Side-chain swaps in a nanobody against a PilZ domain protein

The starting design is a nanobody that sits mainly by its CDR2 on a PilZ domain-containing protein from Shewanellaceae. All structures and outcomes here come from prediction, and none from experiment.

Target sequence: MPTTEKRRSTRIELDYLKVQLEWTDDNGLPRHQIVSCMDISQIGIRFECPFPFSLGSYVCITFNPGTDIAISVTGQVCRCATQALDTFHVALQINLEDAPQDFGEMN

Starting nanobody, numbered sequentially along the chain: QVQLQESGGGLVQAGGSLRLSCAASGSISRGGQMTWYRQAPGKQREWVATMISEFLIKYASSVEGRFTLSRDNAKNTVYLQMNSLKPEDTAVYYCNLIQRGEEYWGQGTQVTVSS

Predicted complex (target, then binder):
């Protein structure tokens, strides 16, 4: 089997942690929504939400919104999969700023 | 139930380095949130740095560029590498873990930076 931990990001479950999305809709209006974040890797974040996003849309995700420890990441929608009538799994492609070289290589 | 133990504090000259450890007695979720706080005598507790999983990290502006968070999942331990220490960094440092809806605190470790 290929070794994935040296060249590919590990995808880590976030147990549907609540996060805030912010984006501009098709009418140019700012939108925000609390959704559940499913998992994260160095190149992607997936979340579940009650509506779809168009591929290529820019979305900002904020962890710990409204607190001093808030962390925001912006990504571009690369996949939107329907799971049920009002349930969508959305994948953002992100480029997390280069962390210290040993960030993703902890033992 | 998780118990946290900080270690690695001590006395160091300004400009020096220390590495703090926060060891957990139980498993740390890889998606868990680890935060370091510090508190100097007579002052309010101050946020230092937060890590969510191994991918999301934020530092207080007063320490950014000097302090680095990391984790060792095999040892259930998070580290705070502190470089270019200043007398203003003198405090008791506490680690905090939030995972699966529960919050845990360590007892603290003293860091003293002499001028």
């Amino acid at each position: 089997m290929p070794t994935t931990e040296k060249r590919r990001s590990t995808r880590i479950e976030l147990d549907y942690l609540k996060v805030q999305l912010e984006w501009t809709d098709d009418n140019g209006l700012p939108r925000h929504q609390i959704v559940s974040c499913m998992d994260i890797s160095q190149i992607g974040i997936r979340f579940e939400c009650p509506f779809p996003f168009s591929l290529g849309s820019y979305v900002c995700i904020t962890f710990n919104p409204g607190t001093d420890i808030a962390i925001s990441v912006t990504g571009q929608v690369c996949r939107c999969a329907t799971q049920a009538l009002d349930t969508f799994h959305v994948a953002l492609q992100i480029n997390l700023e280069d962390a210290p070289q040993d960030f993703g290589e902890m033992n | 139930q998780v118990q946290l133990q900080e270690s690695g504090g001590g006395l160091v000259q300004a400009g020096g380095s220390l590495r703090l450890s926060c060891a957990a007695s139980g498993s740390i979720s890889r998606g868990g949130q680890m935060t370091w706080y510090r508190q100097a005598p007579g002052k309010q507790r101050e946020w230092v740095a937060t890590m969510i999983s191994e991918f999301l990290i934020k530092y207080a502006s007063s320490v950014e560029g000097r302090f680095t968070l990391s984790r060792d999942n095999a040892k259930n331990t998070v580290y705070l590498q502190m470089n270019s220490l200043k007398p203003e960094d003198t405090a008791v440092y506490y680690c905090n873990l939030i995972q699966r809806g529960e919050e845990y605190w360590g007892q603290g470790t003293q860091v003293t930076v002499s001028s």

In CDR2, I52 and L56 rest against the target's F63 and I71, F55 lies along its I40, S41 and Q42, and K58 hydrogen bonds to the backbone of its A70. The nanobody's R30, S53, E54 and F55 gather around target I12, while its Q33 hydrogen bonds to target N64 and its framework W47 meets target I69. Each design is compared with the parent sequence, meaning the best one so far.

The first design swaps L to Y at position 56 in CDR2, which is computed to be unfavorable. Tyrosine keeps leucine's contacts with target I40, F63 and I71 and adds V73, so the contacts don't explain the loss.

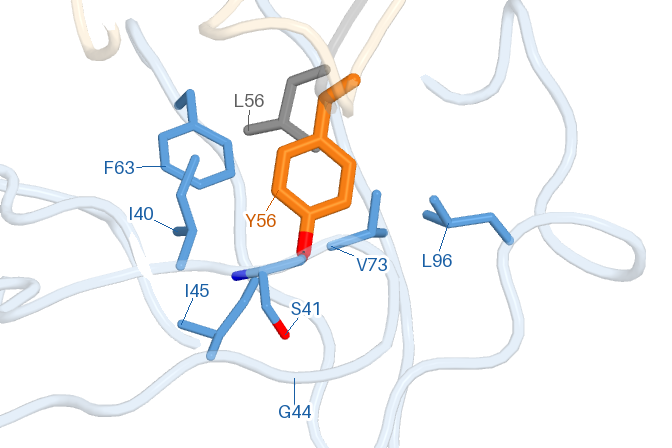
L56Y near target I40, F63 and V73, with the old side chain gray, the new one orange and target residues blue. These views use one predicted model apiece and draw its polar contacts as dashes; the text follows the consensus of the predictions, so the two can differ.

With E to G at position 54, also in CDR2, the modelled interaction gets weaker. Glutamate lies against target I12, whereas glycine finds no lasting partner and the nanobody shifts. Losing that contact, or loosening the loop, may be the cost.

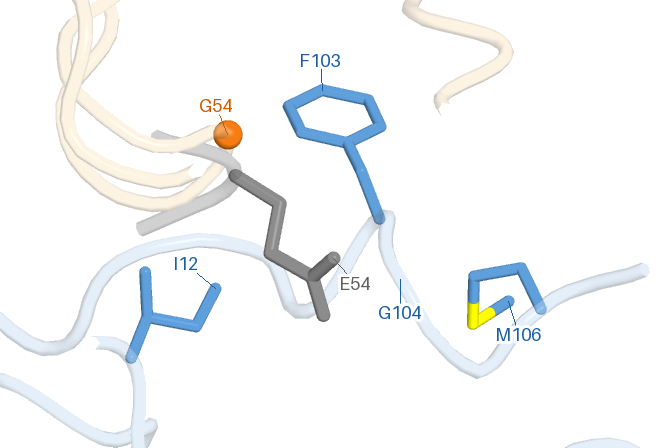
E54G with target I12, F103 and M106.

Swapping T to I at position 50 in CDR2 is computed to be favorable. Threonine only grazes target I69 and I71, but isoleucine settles against I69 as the pose adjusts. A nonpolar side chain probably suits this greasy neighbor better than a hydroxyl does. This becomes the parent sequence.

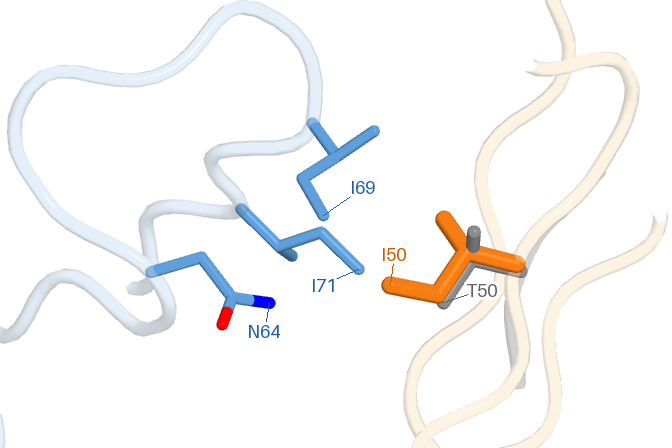
T50I with target N64, I69 and I71.

The next design combines F to L at position 55, L to V at position 56 and, in CDR3, R to Y at position 100. It is less likely to bind, by the model. In a shifted pose, L55 loses target Q42 and L96, V56 keeps only target I71, and Y100 leans on target D15. Thinner CDR2 packing is a plausible cause, though the swaps can't be separated.

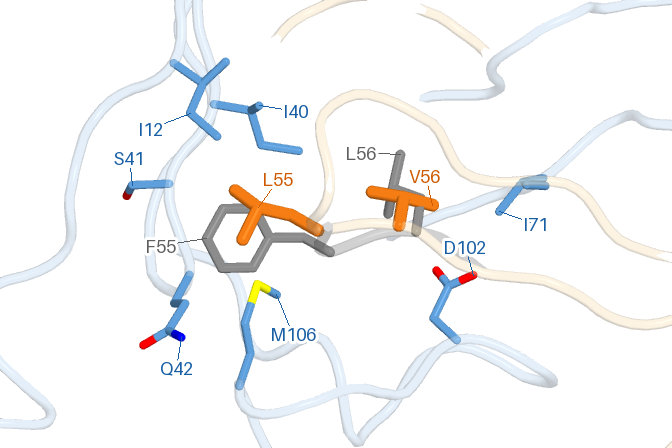
F55L and L56V with target I12, I40, Q42 and I71.

Changing I to V at position 52, S to M at position 53 and F to L at position 55 weakens the modelled interaction. V52 still meets target F63, and M53 moves from target I12 to I40 and F63, but L55 retains only target L96. The nanobody shifts and its R30 and E54 leave target I12, losses that the new packing apparently doesn't repay.

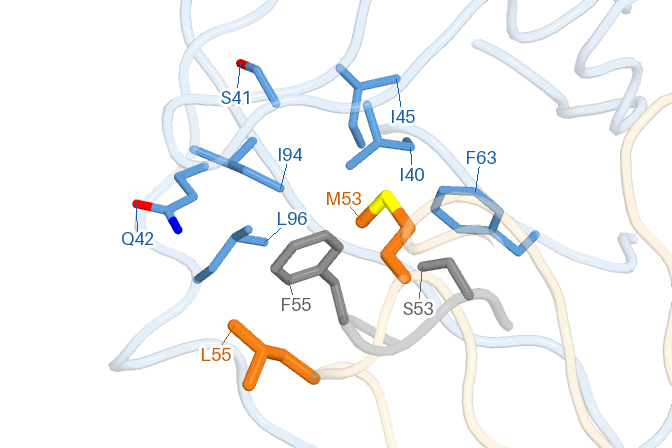
F55L and S53M with target I40, F63 and L96.

Next come G to L at position 31 in CDR1, L to Y at position 56 and I to V at position 98 in CDR3. The modelled interaction gets stronger, and this is the new parent sequence. Where glycine skims target residues 12 to 14, L31 lies across target D15, Y16, M38, D39 and I40. The nanobody moves off target I12, its R30 forms a salt bridge with target D39, and Y56 nestles among target I40, I45, F63, V73 and P100. Position 98 has no stable contact either way. Since tyrosine alone was unfavorable, its value may depend on the new pose, plausibly anchored by L31, but no swap earns the credit alone.

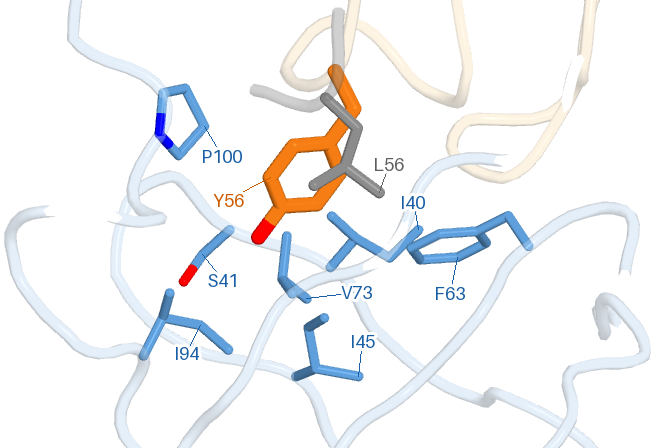
L56Y with target I40, I45, F63, V73 and P100.

Y to G at position 56 makes the nanobody far less likely to bind, by the model, and no reliable pose emerges. Removing the ring presumably leaves the hydrophobic patch around target I40, F63 and V73 unfilled.

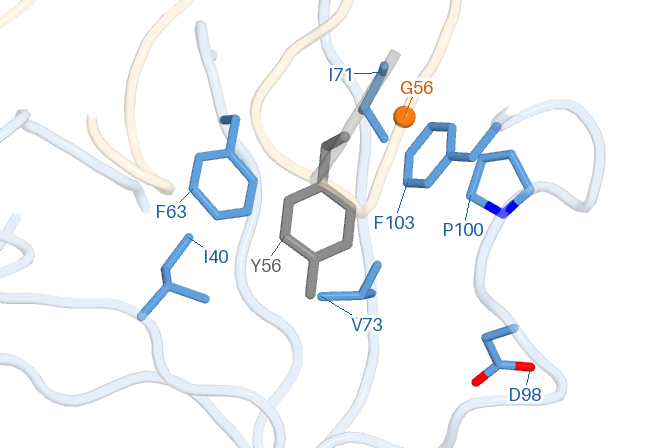
Y56G with target I40, F63, V73 and P100.

I to L at position 52 is computed to be unfavorable. Leucine keeps target F63 but trades I71 for L17. The side chains are the same size, so shape seems to matter here, with isoleucine's branching better placed to span F63 and I71.

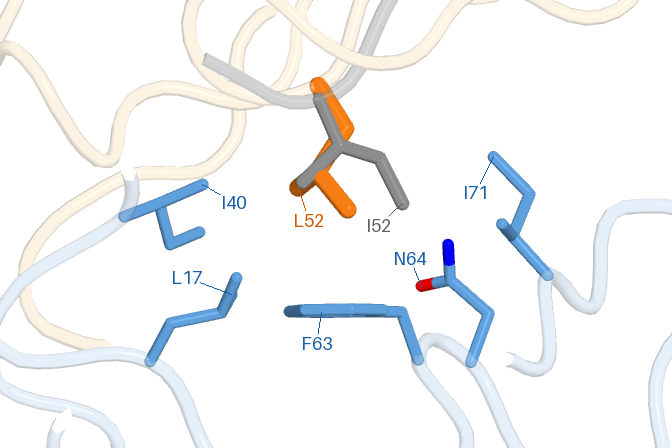
I52L with target L17, F63 and I71.

The modelled interaction also weakens with R to G at position 100. Arginine rests against target E13, while glycine merely brushes target L14, D15 and Y16. A long, positive side chain probably suits this acidic loop, although no salt bridge is seen.

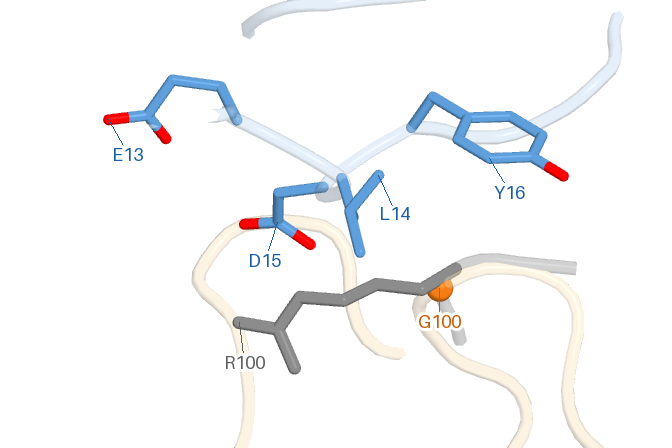
R100G with target E13, L14, D15 and Y16.

For Y to R at position 56, the computed effect is unfavorable. Arginine touches target I71 and P100 and hydrogen bonds to the backbone of target D98, and the nanobody's M51 and R71 pick up target M106. However, the contacts with target I40, I45, F63 and V73 disappear, suggesting that these gains can't replace the hydrophobic packing.

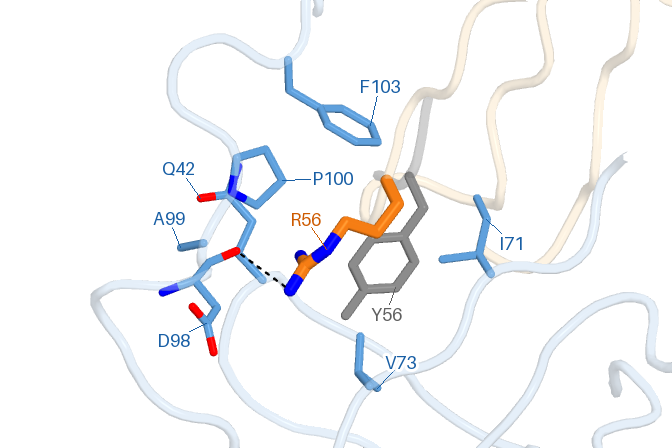
Y56R with target I71, D98 and P100.

Combining L to N at position 31, F to W at position 55 and Y to L at position 56 leaves the modelled interaction about unchanged, and the parent sequence stays. In a shifted pose, N31 hydrogen bonds to the backbone of target D15 and M38 and touches target L17. W55 holds target I40, S41 and Q42, and L56 covers target I40, F63 and I71. The polar bonds may offset the packing given up.

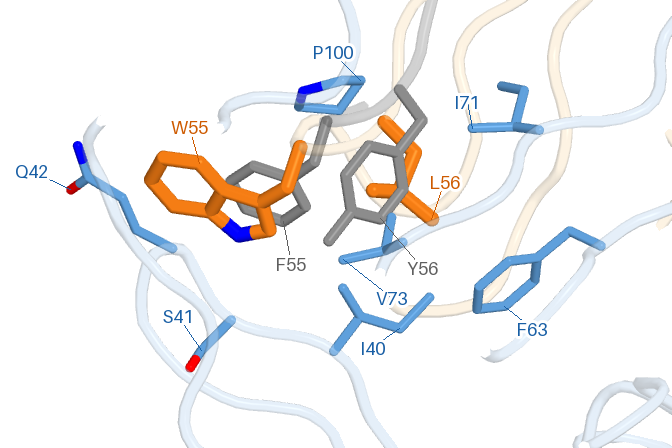
Y56L and F55W with target I40, Q42, F63 and I71.

Y to D at position 56 is computed to be strongly unfavorable, and the model can't place the nanobody with confidence. A short, charged side chain would be costly to bury against the nonpolar residues that tyrosine covers.

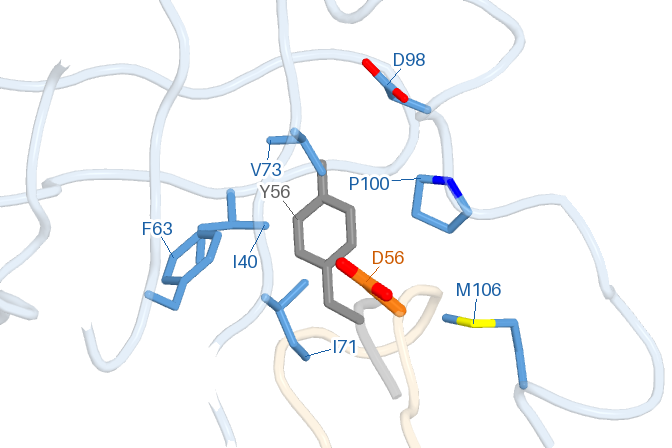
Y56D laid onto the parent's pose, with target I40, F63 and V73.

A design with F to I at position 55, Y to V at position 56 and R to M at position 100 is less likely to bind, by the model. Both new CDR2 residues reach target F103, and I55 makes a backbone hydrogen bond with target G104. But V56 lacks tyrosine's reach to target I40, I45 and V73, M100 gives up target E13, and I52 loses target I71. Any of these losses could contribute.

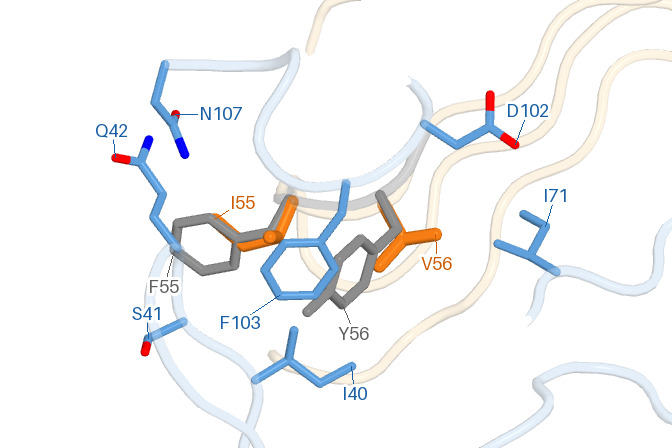
Y56V and F55I with target I40, I71 and F103, the old nanobody laid onto the new pose.

With L to N at position 31, F to W at position 55 and R to G at position 100, the modelled interaction gets much weaker. N31 bonds to the backbone of target M38 and I40 in place of leucine's broad packing, W55 trades target M106 for P100, and G100 loses target E13. The first two swaps were tolerated alongside L56, so the unfavorable G100 is a suspect, though position 56 differs too.

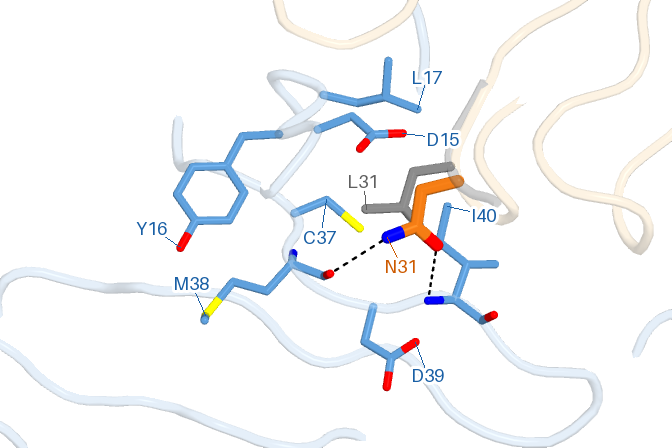
L31N with target D15, M38, D39 and I40.

F to W at position 55, Y to L at position 56 and I to K at position 57 together come out unfavorable in the computation. Neither W55 nor L56 touches target I40, and position 57 stays marginal to target I71. The pose moves, breaking R30's salt bridge to target D39 and S29's hydrogen bond to target D15, so CDR2 changes appear to unsettle CDR1.

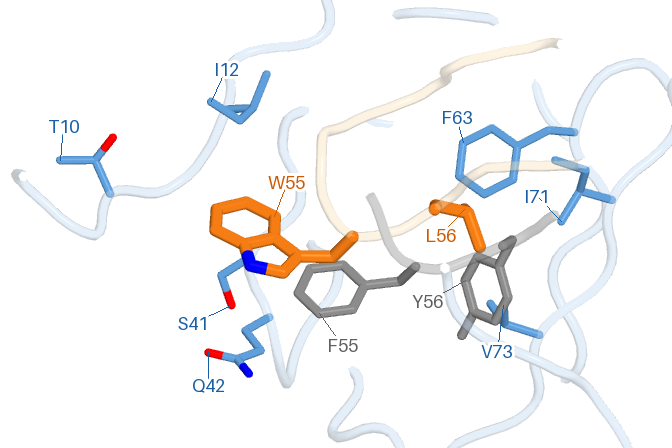
Y56L and F55W with target S41, Q42, F63 and V73.

I to V at position 50 is computed to be roughly neutral, and the parent sequence keeps isoleucine. Valine still rests on target I69. Being close to threonine in size, it suggests that nonpolar character matters more here than length.

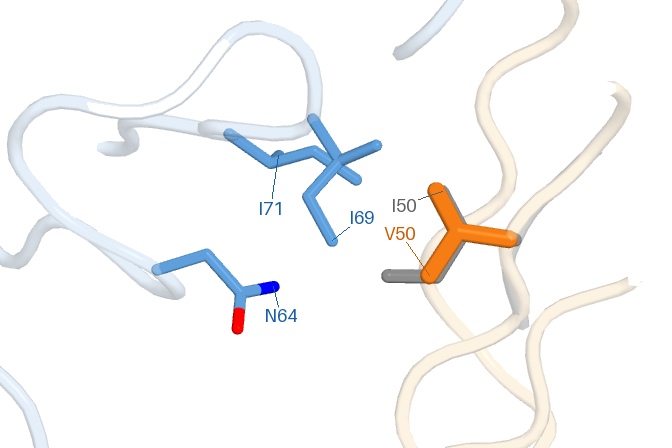
I50V with target N64, I69 and I71.

Another design has F to W at position 55, Y to L at position 56 and, in CDR3, G to A at position 101. Its modelled interaction is weaker. Again the pose shifts and both CDR2 residues leave target I40. L31 loses target D15 and D39, and A101 lacks glycine's faint touch on target Y16. The W55 and L56 pair has held level only alongside N31, hinting that the two loops must fit together.

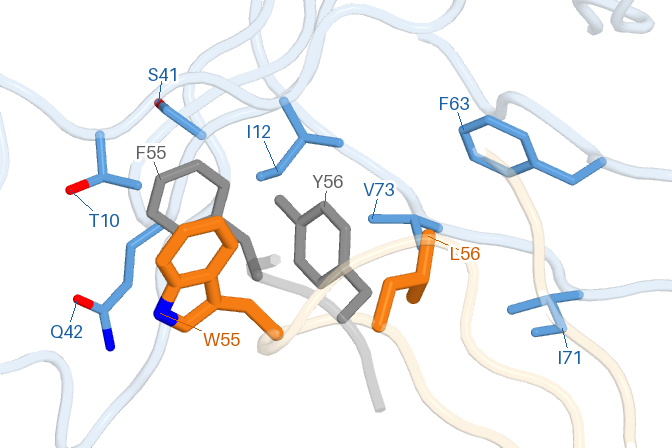
Y56L and F55W with target Q42, F63, I71 and V73.

Swapping L to G at position 31, I to V at position 50 and S to P at position 53 is computed to be very unfavorable. The nanobody slips back toward target I12, which its R30, P53, E54 and F55 now touch, and CDR1 loses its bonds to target D15 and D39. V50 still meets target I69 and was neutral alone, which points to the missing leucine, the stiff proline or both.

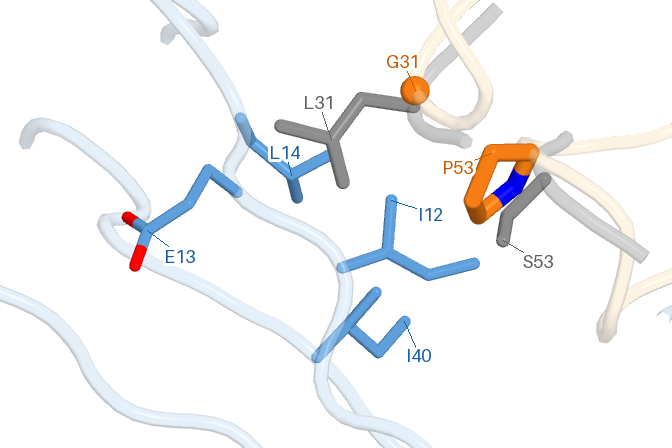
L31G and S53P with target I12, E13, L14 and I40, the old nanobody laid onto the new pose.

The best design overall carries T50I, G31L, L56Y and I98V. By the model it is far more likely to bind than the start, although its predicted interface is only moderately confident.

Final nanobody: QVQLQESGGGLVQAGGSLRLSCAASGSISRLGQMTWYRQAPGKQREWVAIMISEFYIKYASSVEGRFTLSRDNAKNTVYLQMNSLKPEDTAVYYCNLVQRGEEYWGQGTQVTVSS

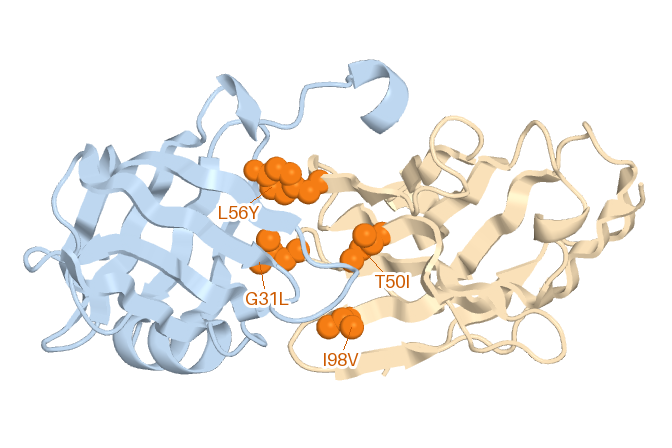
The final complex, with the target pale blue, the nanobody pale orange and side chains that differ from the start as orange spheres.

Against this target, the predictions favor covering the hydrophobic strand residues I40, I45, F63, I71 and V73 with CDR2. In the final pose, that means a large nonpolar or aromatic side chain at nanobody position 56, best represented by tyrosine, with isoleucine at 52 and phenylalanine at 55. Position 50 wants isoleucine or valine against target I69.

They also favor a CDR1 seated along target D15 and M38 to I40. Leucine at nanobody position 31 goes with that pose, as do S29 bonding to target D15 and R30 pairing with target D39, while asparagine at 31 holds level in only one combination. In CDR3, arginine at position 100 is preferred beside target E13.

The predictions argue against glycine or a charge at nanobody position 56, leucine at 52, glycine at 100 and combinations that pull the loops away from target I40 and D39. Each swap needs judging in its own pose, since the same tyrosine is unfavorable in the starting design and central to the final one.